Interviewer: The target is an EVE domain-containing protein: MRYWCLSTSIDNWKVCKENNLWGMDYRYYPTLAKFVNPGDKAVIYTSKNKRFVATVKFTGSYFYDDSDIGWNYLFPYRINFEILHENEKSPQINYTVSNDGNEANWFGDNLIDEISFIADKSRTWNQYFQVSIIRITEEDFNTIQNVIINQ

The starting design is a nanobody, numbered sequentially along its chain: QVQLQESGGGLVQAGGSLRLSCAASGGLRGFFLAGWFRQAPGKEREFVAASVVDDDYTYYADSVRGRFTISRDNAKNTVYLEMNSLKPEDTAVYYCAAIRVLASPSEFVRLADFWGQGTQVTVSS

How does it sit?

Designer: All structures and outcomes here come from a structural model, so they are plausible but untested. CDR3 lies across target Phe35, Phe117 and Tyr128, pairing backbones with target Arg135. CDR1 meets the target around Ile136, while CDR2 offers aspartates to target Arg2 and Arg135.

Interviewer: What about D54V, which removes the binder's salt bridge to target Arg135?

Designer: Predicted binding is much weaker, and the model cannot place the binder reliably. Valine has no charge to offer arginine, so that pairing probably matters.

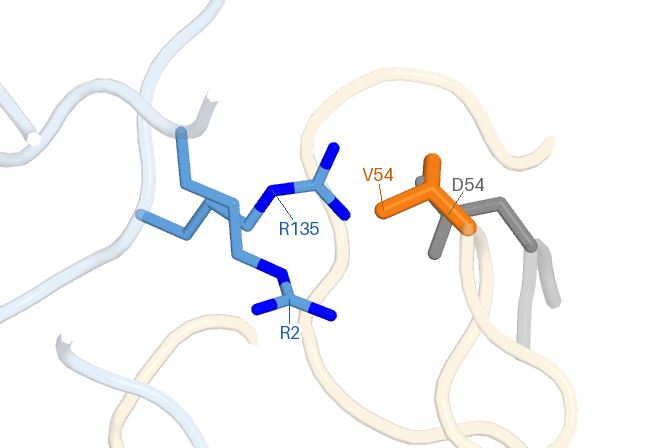
D54V near target Arg2 and Arg135, with the old side chain gray, the new one orange and target residues blue. Dashes in these pictures mark polar contacts in a single prediction; the text follows the consensus of the predictions, so the two can differ.

Interviewer: E107D shortens a CDR3 glutamate resting against target Val131. What happens?

Designer: This variant is a better predicted binder and becomes the running best. Asp107 has no lasting partner, but the nanobody resettles. Its Phe31 backbone hydrogen-bonds to target Arg135, and its Phe32 leaves target Arg135, Ile136 and Thr137 to join binder Val52 against target Phe35. The benefit may come from this new seating.

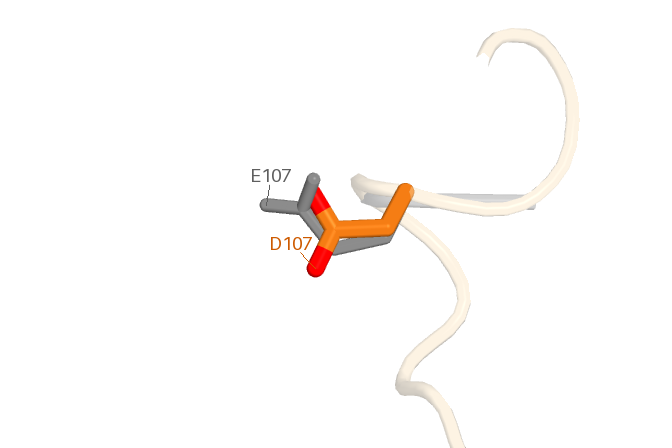
E107D, with the old binder overlaid on the new pose and no target residue near enough to draw.

Interviewer: And L102M+L111I? Binder Leu102 nestles among target Trp4, Tyr28, Leu32, Phe35 and Ile133, while Leu111 makes a backbone hydrogen bond with target Arg123.

Designer: Predicted binding is far weaker. Met102 retains only Trp4 and Ile133, including its backbone bond to the latter, and Ile111 loses its partner. Branched leucine may fill this hydrophobic pocket better, though either swap could be responsible.

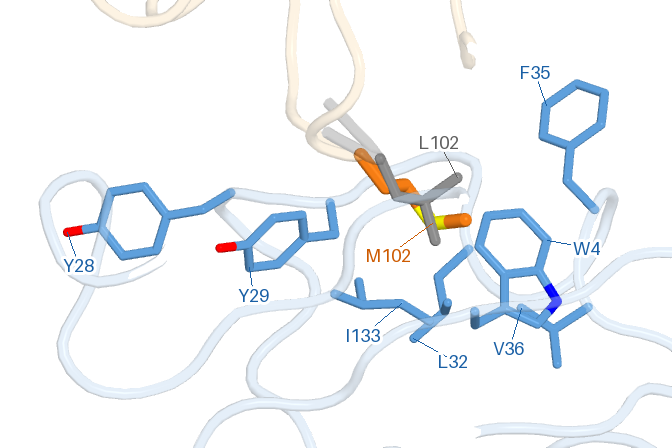
L102M among target Trp4, Tyr28, Leu32, Phe35 and Ile133.

Interviewer: F32I+D55W changes the binder's ring against target Phe35 and its salt bridge to target Arg2. How does it fare?

Designer: It is a much poorer predicted binder. Ile32 touches target Trp4, Phe35 and Arg135, and Trp55 lies against Arg2 and Phe35. The binder moves, and its Tyr57 leaves target Lys34 and Phe35. The added bulk may disturb CDR2's fit.

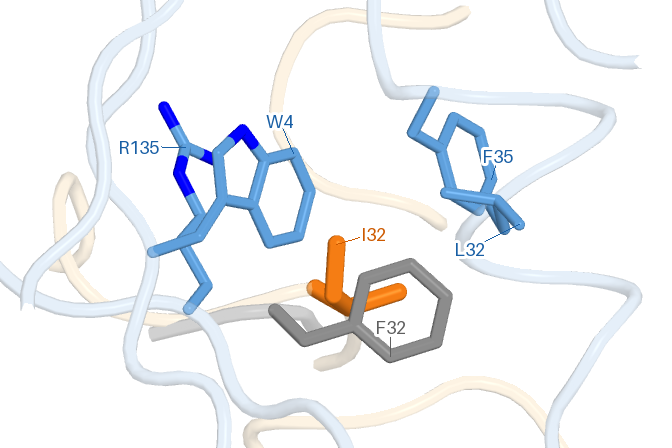
F32I beside target Trp4, Leu32, Phe35 and Arg135.

Interviewer: What of L102M+R110Y, changing the pocket leucine and an arginine that just grazes target Arg123?

Designer: Predicted binding falls sharply, with no dependable pose. Both variants containing Met102 do badly, which casts suspicion on methionine without isolating it.

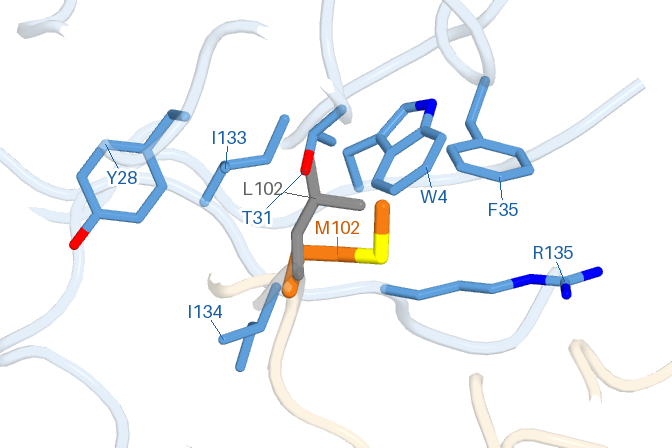
L102M near target Trp4, Tyr28, Phe35 and Ile133.

Interviewer: R29H replaces a CDR1 arginine that forms a salt bridge with target Glu139. The result?

Designer: Weaker predicted binding. His29 only brushes target Thr137. Being shorter and mostly neutral, histidine probably cannot sustain the charge pair.

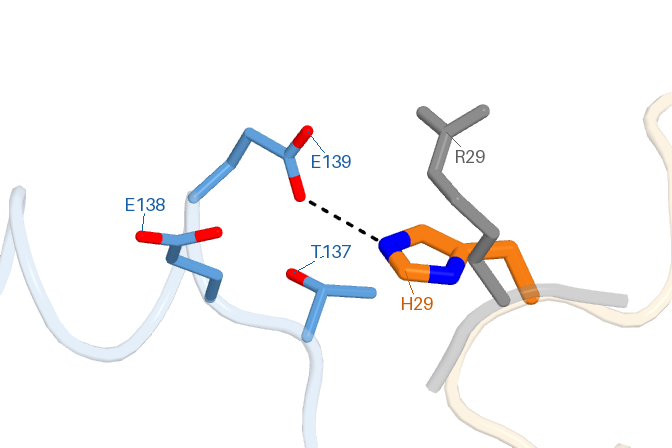
R29H beside target Thr137, Glu138 and Glu139.

Interviewer: Consider D55E+R100Y. Binder Asp55 pairs with target Arg2. Arg100 lies along target Phe117, forms a salt bridge with Asp120 and bonds backbone to backbone with Arg135.

Designer: That makes a far poorer predicted binder, which the model cannot position with confidence. Glutamate keeps the charge but adds length, while tyrosine gives up the charge facing Asp120. Either might upset the fit.

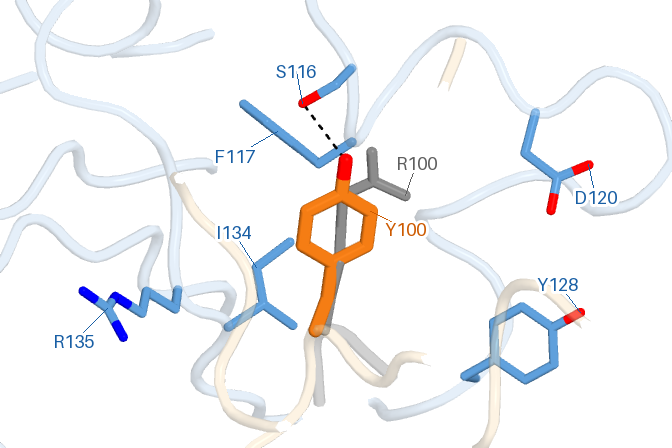
R100Y near target Phe117, Asp120, Tyr128 and Arg135.

Interviewer: What does L102V+L111E do to the pocket leucine and the position whose backbone bonds to target Arg123?

Designer: Predicted binding is much weaker. Glu111 keeps that bond and adds a salt bridge to Arg123. Val102, however, touches only target Trp4, Thr31 and Ile133, losing the backbone pairing. An underfilled pocket plausibly outweighs the new charge pair.

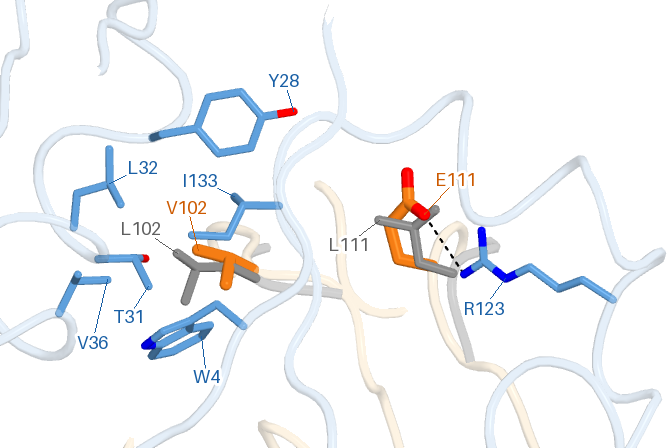
L102V+L111E with target Trp4, Thr31, Arg123 and Ile133.

Interviewer: R100Y+V101S replaces the arginine facing target Asp120 and the valine against target Ile134. How does that go?

Designer: The pair gives a much poorer predicted binder. Tyr100 meets target Phe117 and Tyr128 and keeps the backbone pairing, but offers Asp120 only a hydrogen bond. Ser101 skims target Val131, Ile133 and Ile134. Lost charge, or a hydroxyl among greasy side chains, could explain it.

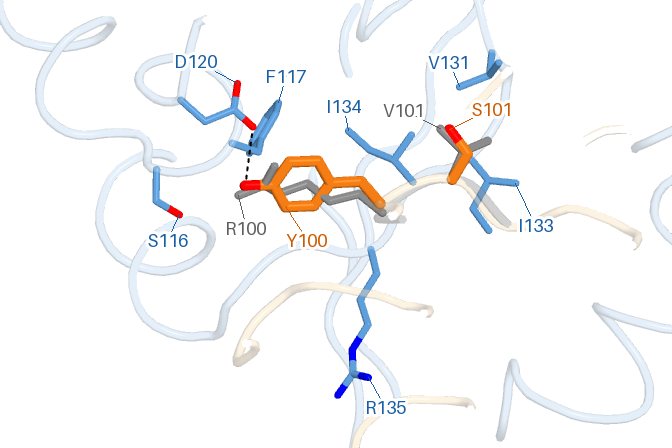
R100Y+V101S near target Phe117, Asp120, Ile133 and Ile134.

Interviewer: In G30M+S104V, both old residues make only light contact, Gly30 with target Arg135 through Thr137 and Ser104 with target Leu32. What follows?

Designer: A large drop in predicted binding. Neither replacement gains a firm contact, and the nanobody shifts. Its Phe31 and Val53 lose backbone bonds to target Arg135, and its Arg100 loses the salt bridge to Asp120. Glycine may permit a close approach that methionine obstructs, though valine could contribute.

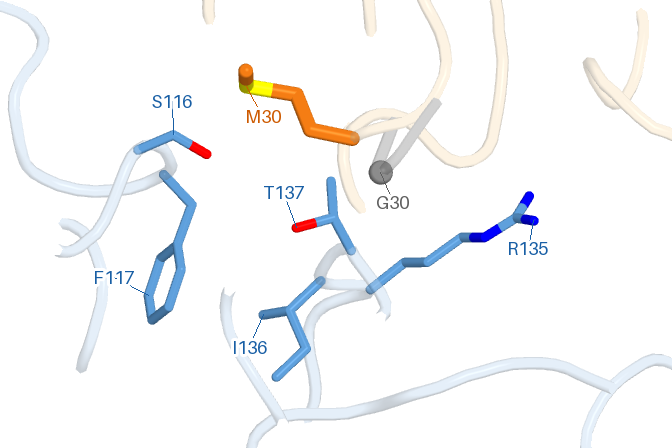
G30M beside target Ser116, Phe117, Arg135 and Thr137.

Interviewer: And D55S+D113L? Binder Asp55 pairs with target Arg2. Asp113 pairs with target Arg123 and hydrogen-bonds to Ser122 and Tyr128, but sits near the like-charged Asp120.

Designer: Predicted binding is weaker. Ser55 hardly reaches Arg2. Leu113 keeps the backbone bond to Ser122 and leans on Arg123 and Tyr128. Relieving the repulsion apparently does not repay the lost salt bridges.

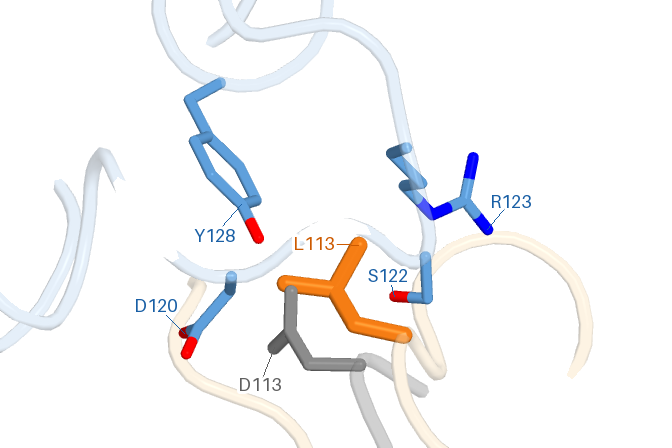
D113L among target Asp120, Ser122, Arg123 and Tyr128.

Interviewer: V53D+R100M alters a valine whose backbone bonds to target Arg135, plus the arginine paired with target Asp120. What then?

Designer: This is a far poorer predicted binder, without a trustworthy pose. Methionine preserves length but not charge, and Asp53 adds an acid beside the binder's Asp54 and Asp55. Either could be costly.

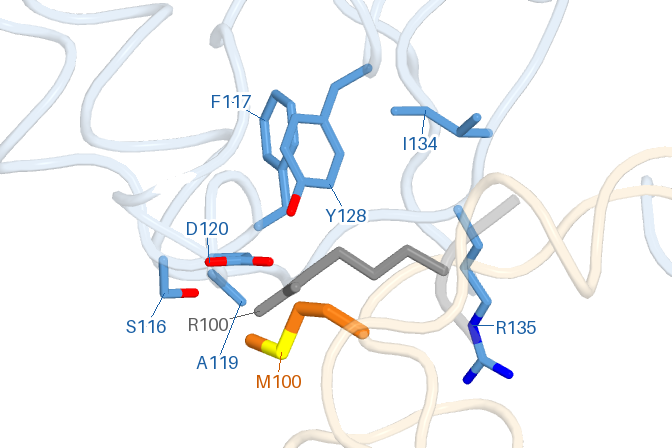
R100M near target Phe117, Asp120, Tyr128 and Arg135.

Interviewer: V52L+D113E lengthens the valine against target Phe35 and the aspartate paired with target Arg123. How does it compare?

Designer: Predicted binding is much weaker, and the placement becomes uncertain. Both swaps preserve chemistry, so size or shape may be the problem, but no contacts are available to confirm it.

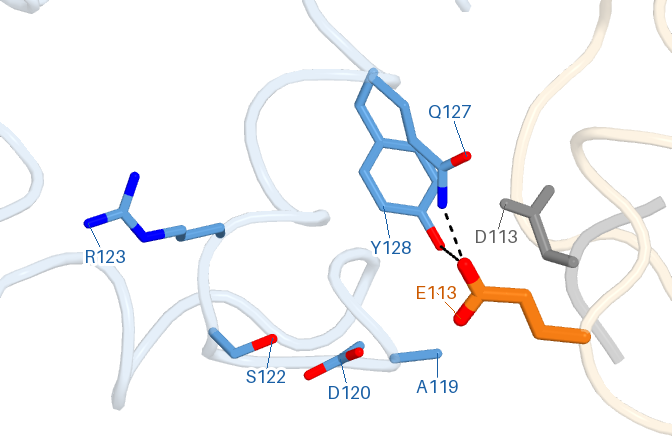
D113E near target Asp120, Ser122, Arg123 and Tyr128.

Interviewer: What about F32L+A103F, where binder Phe32 rests on target Phe35 and Ala103 brushes target Leu32?

Designer: Predicted binding weakens greatly. Leu32 on the binder still meets Phe35, and Phe103 reaches target Arg27 and Tyr28. But the binder repositions, separating its Val53 from target Arg135, Tyr57 from Phe35, and Arg100 from Asp120. The new ring may lever it away from those partners.

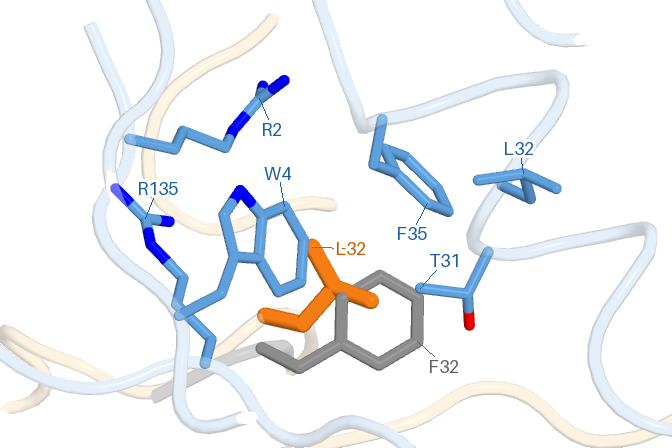
F32L beside target Trp4, Leu32, Phe35 and Arg135.

Interviewer: L33A+V101A trims a leucine with no consistent target partner and the valine against target Ile134. The outcome?

Designer: Predicted binding is stronger, so both swaps join Asp107 in the running best. Ala33 also lacks a partner, and Ala101 lightly touches target Val131, Ile133 and Ile134. Smaller side chains might let the loops settle, but the contacts neither explain the gain nor show which swap deserves credit.

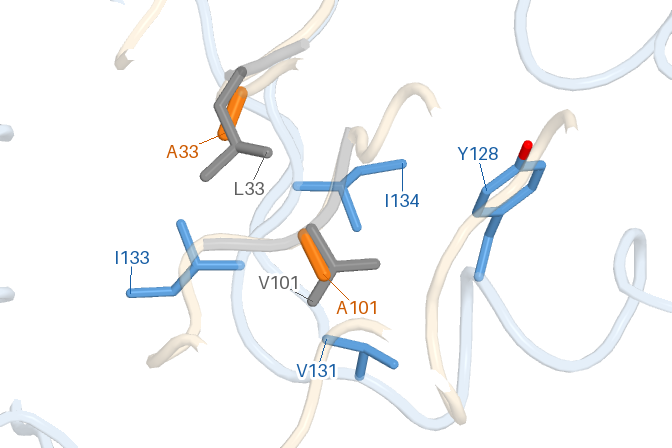
V101A+L33A, with target Tyr128, Val131, Ile133 and Ile134.

Interviewer: And I99T+A101S? Binder Ile99 makes no regular contact with the target, and Ala101 has those light touches.

Designer: It is a much poorer predicted binder. Thr99 stays unengaged and Ser101 makes only glancing contacts. Binder Val53 and Asp54 lose backbone bonds to target Arg2, and Leu102 leaves target Tyr28. Added polarity may unsettle CDR3, although neither variant containing Ser101 tests it alone.

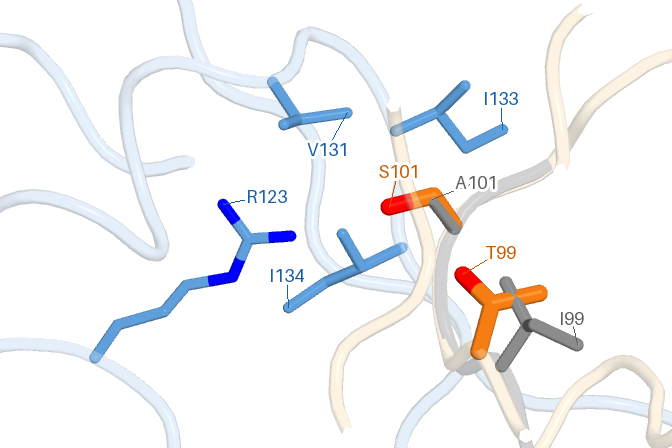
A101S+I99T, with target Arg123, Val131, Ile133 and Ile134.

Interviewer: Which design comes out best overall?

Designer: The one carrying L33A+V101A+E107D, a far better predicted binder than the start, with a confidently modelled interface.

Its sequence is: QVQLQESGGGLVQAGGSLRLSCAASGGLRGFFAAGWFRQAPGKEREFVAASVVDDDYTYYADSVRGRFTISRDNAKNTVYLEMNSLKPEDTAVYYCAAIRALASPSDFVRLADFWGQGTQVTVSS

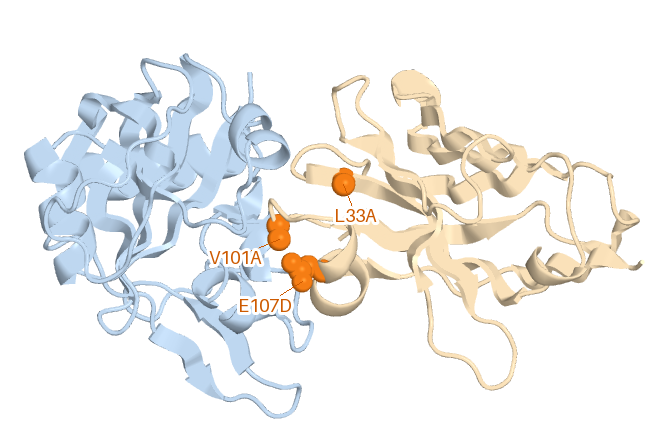
The final complex, with the target pale blue, the binder pale orange and the changed side chains as orange spheres.

Interviewer: What does this target want from a binder?

Designer: The predictions favor a hydrophobic core ringed by charge pairs. Binder Leu102 fills the pocket of target Trp4, Tyr28, Leu32, Phe35 and Ile133, while Phe32, Val52 and Tyr57 gather around Phe35. The backbones of binder Arg100 and Leu102 pair with the target strand at Arg135 and Ile133.

Around that core, they favor binder arginines at 29 and 100, facing target Glu139 and Asp120, and aspartates at 54 and 55, facing target Arg135 and Arg2. Binder Asp113 hydrogen-bonds to target Tyr128. The shorter aspartate suits position 107, and alanines at 33 and 101 work as a pair.

The predictions discourage removing those charges, reshaping Leu102, adding bulk at binder positions 30, 52 or 103, and placing serine at 101. Most of these warnings come from paired swaps, so the clearest individual evidence is for keeping Arg29 and Asp54 and choosing Asp107.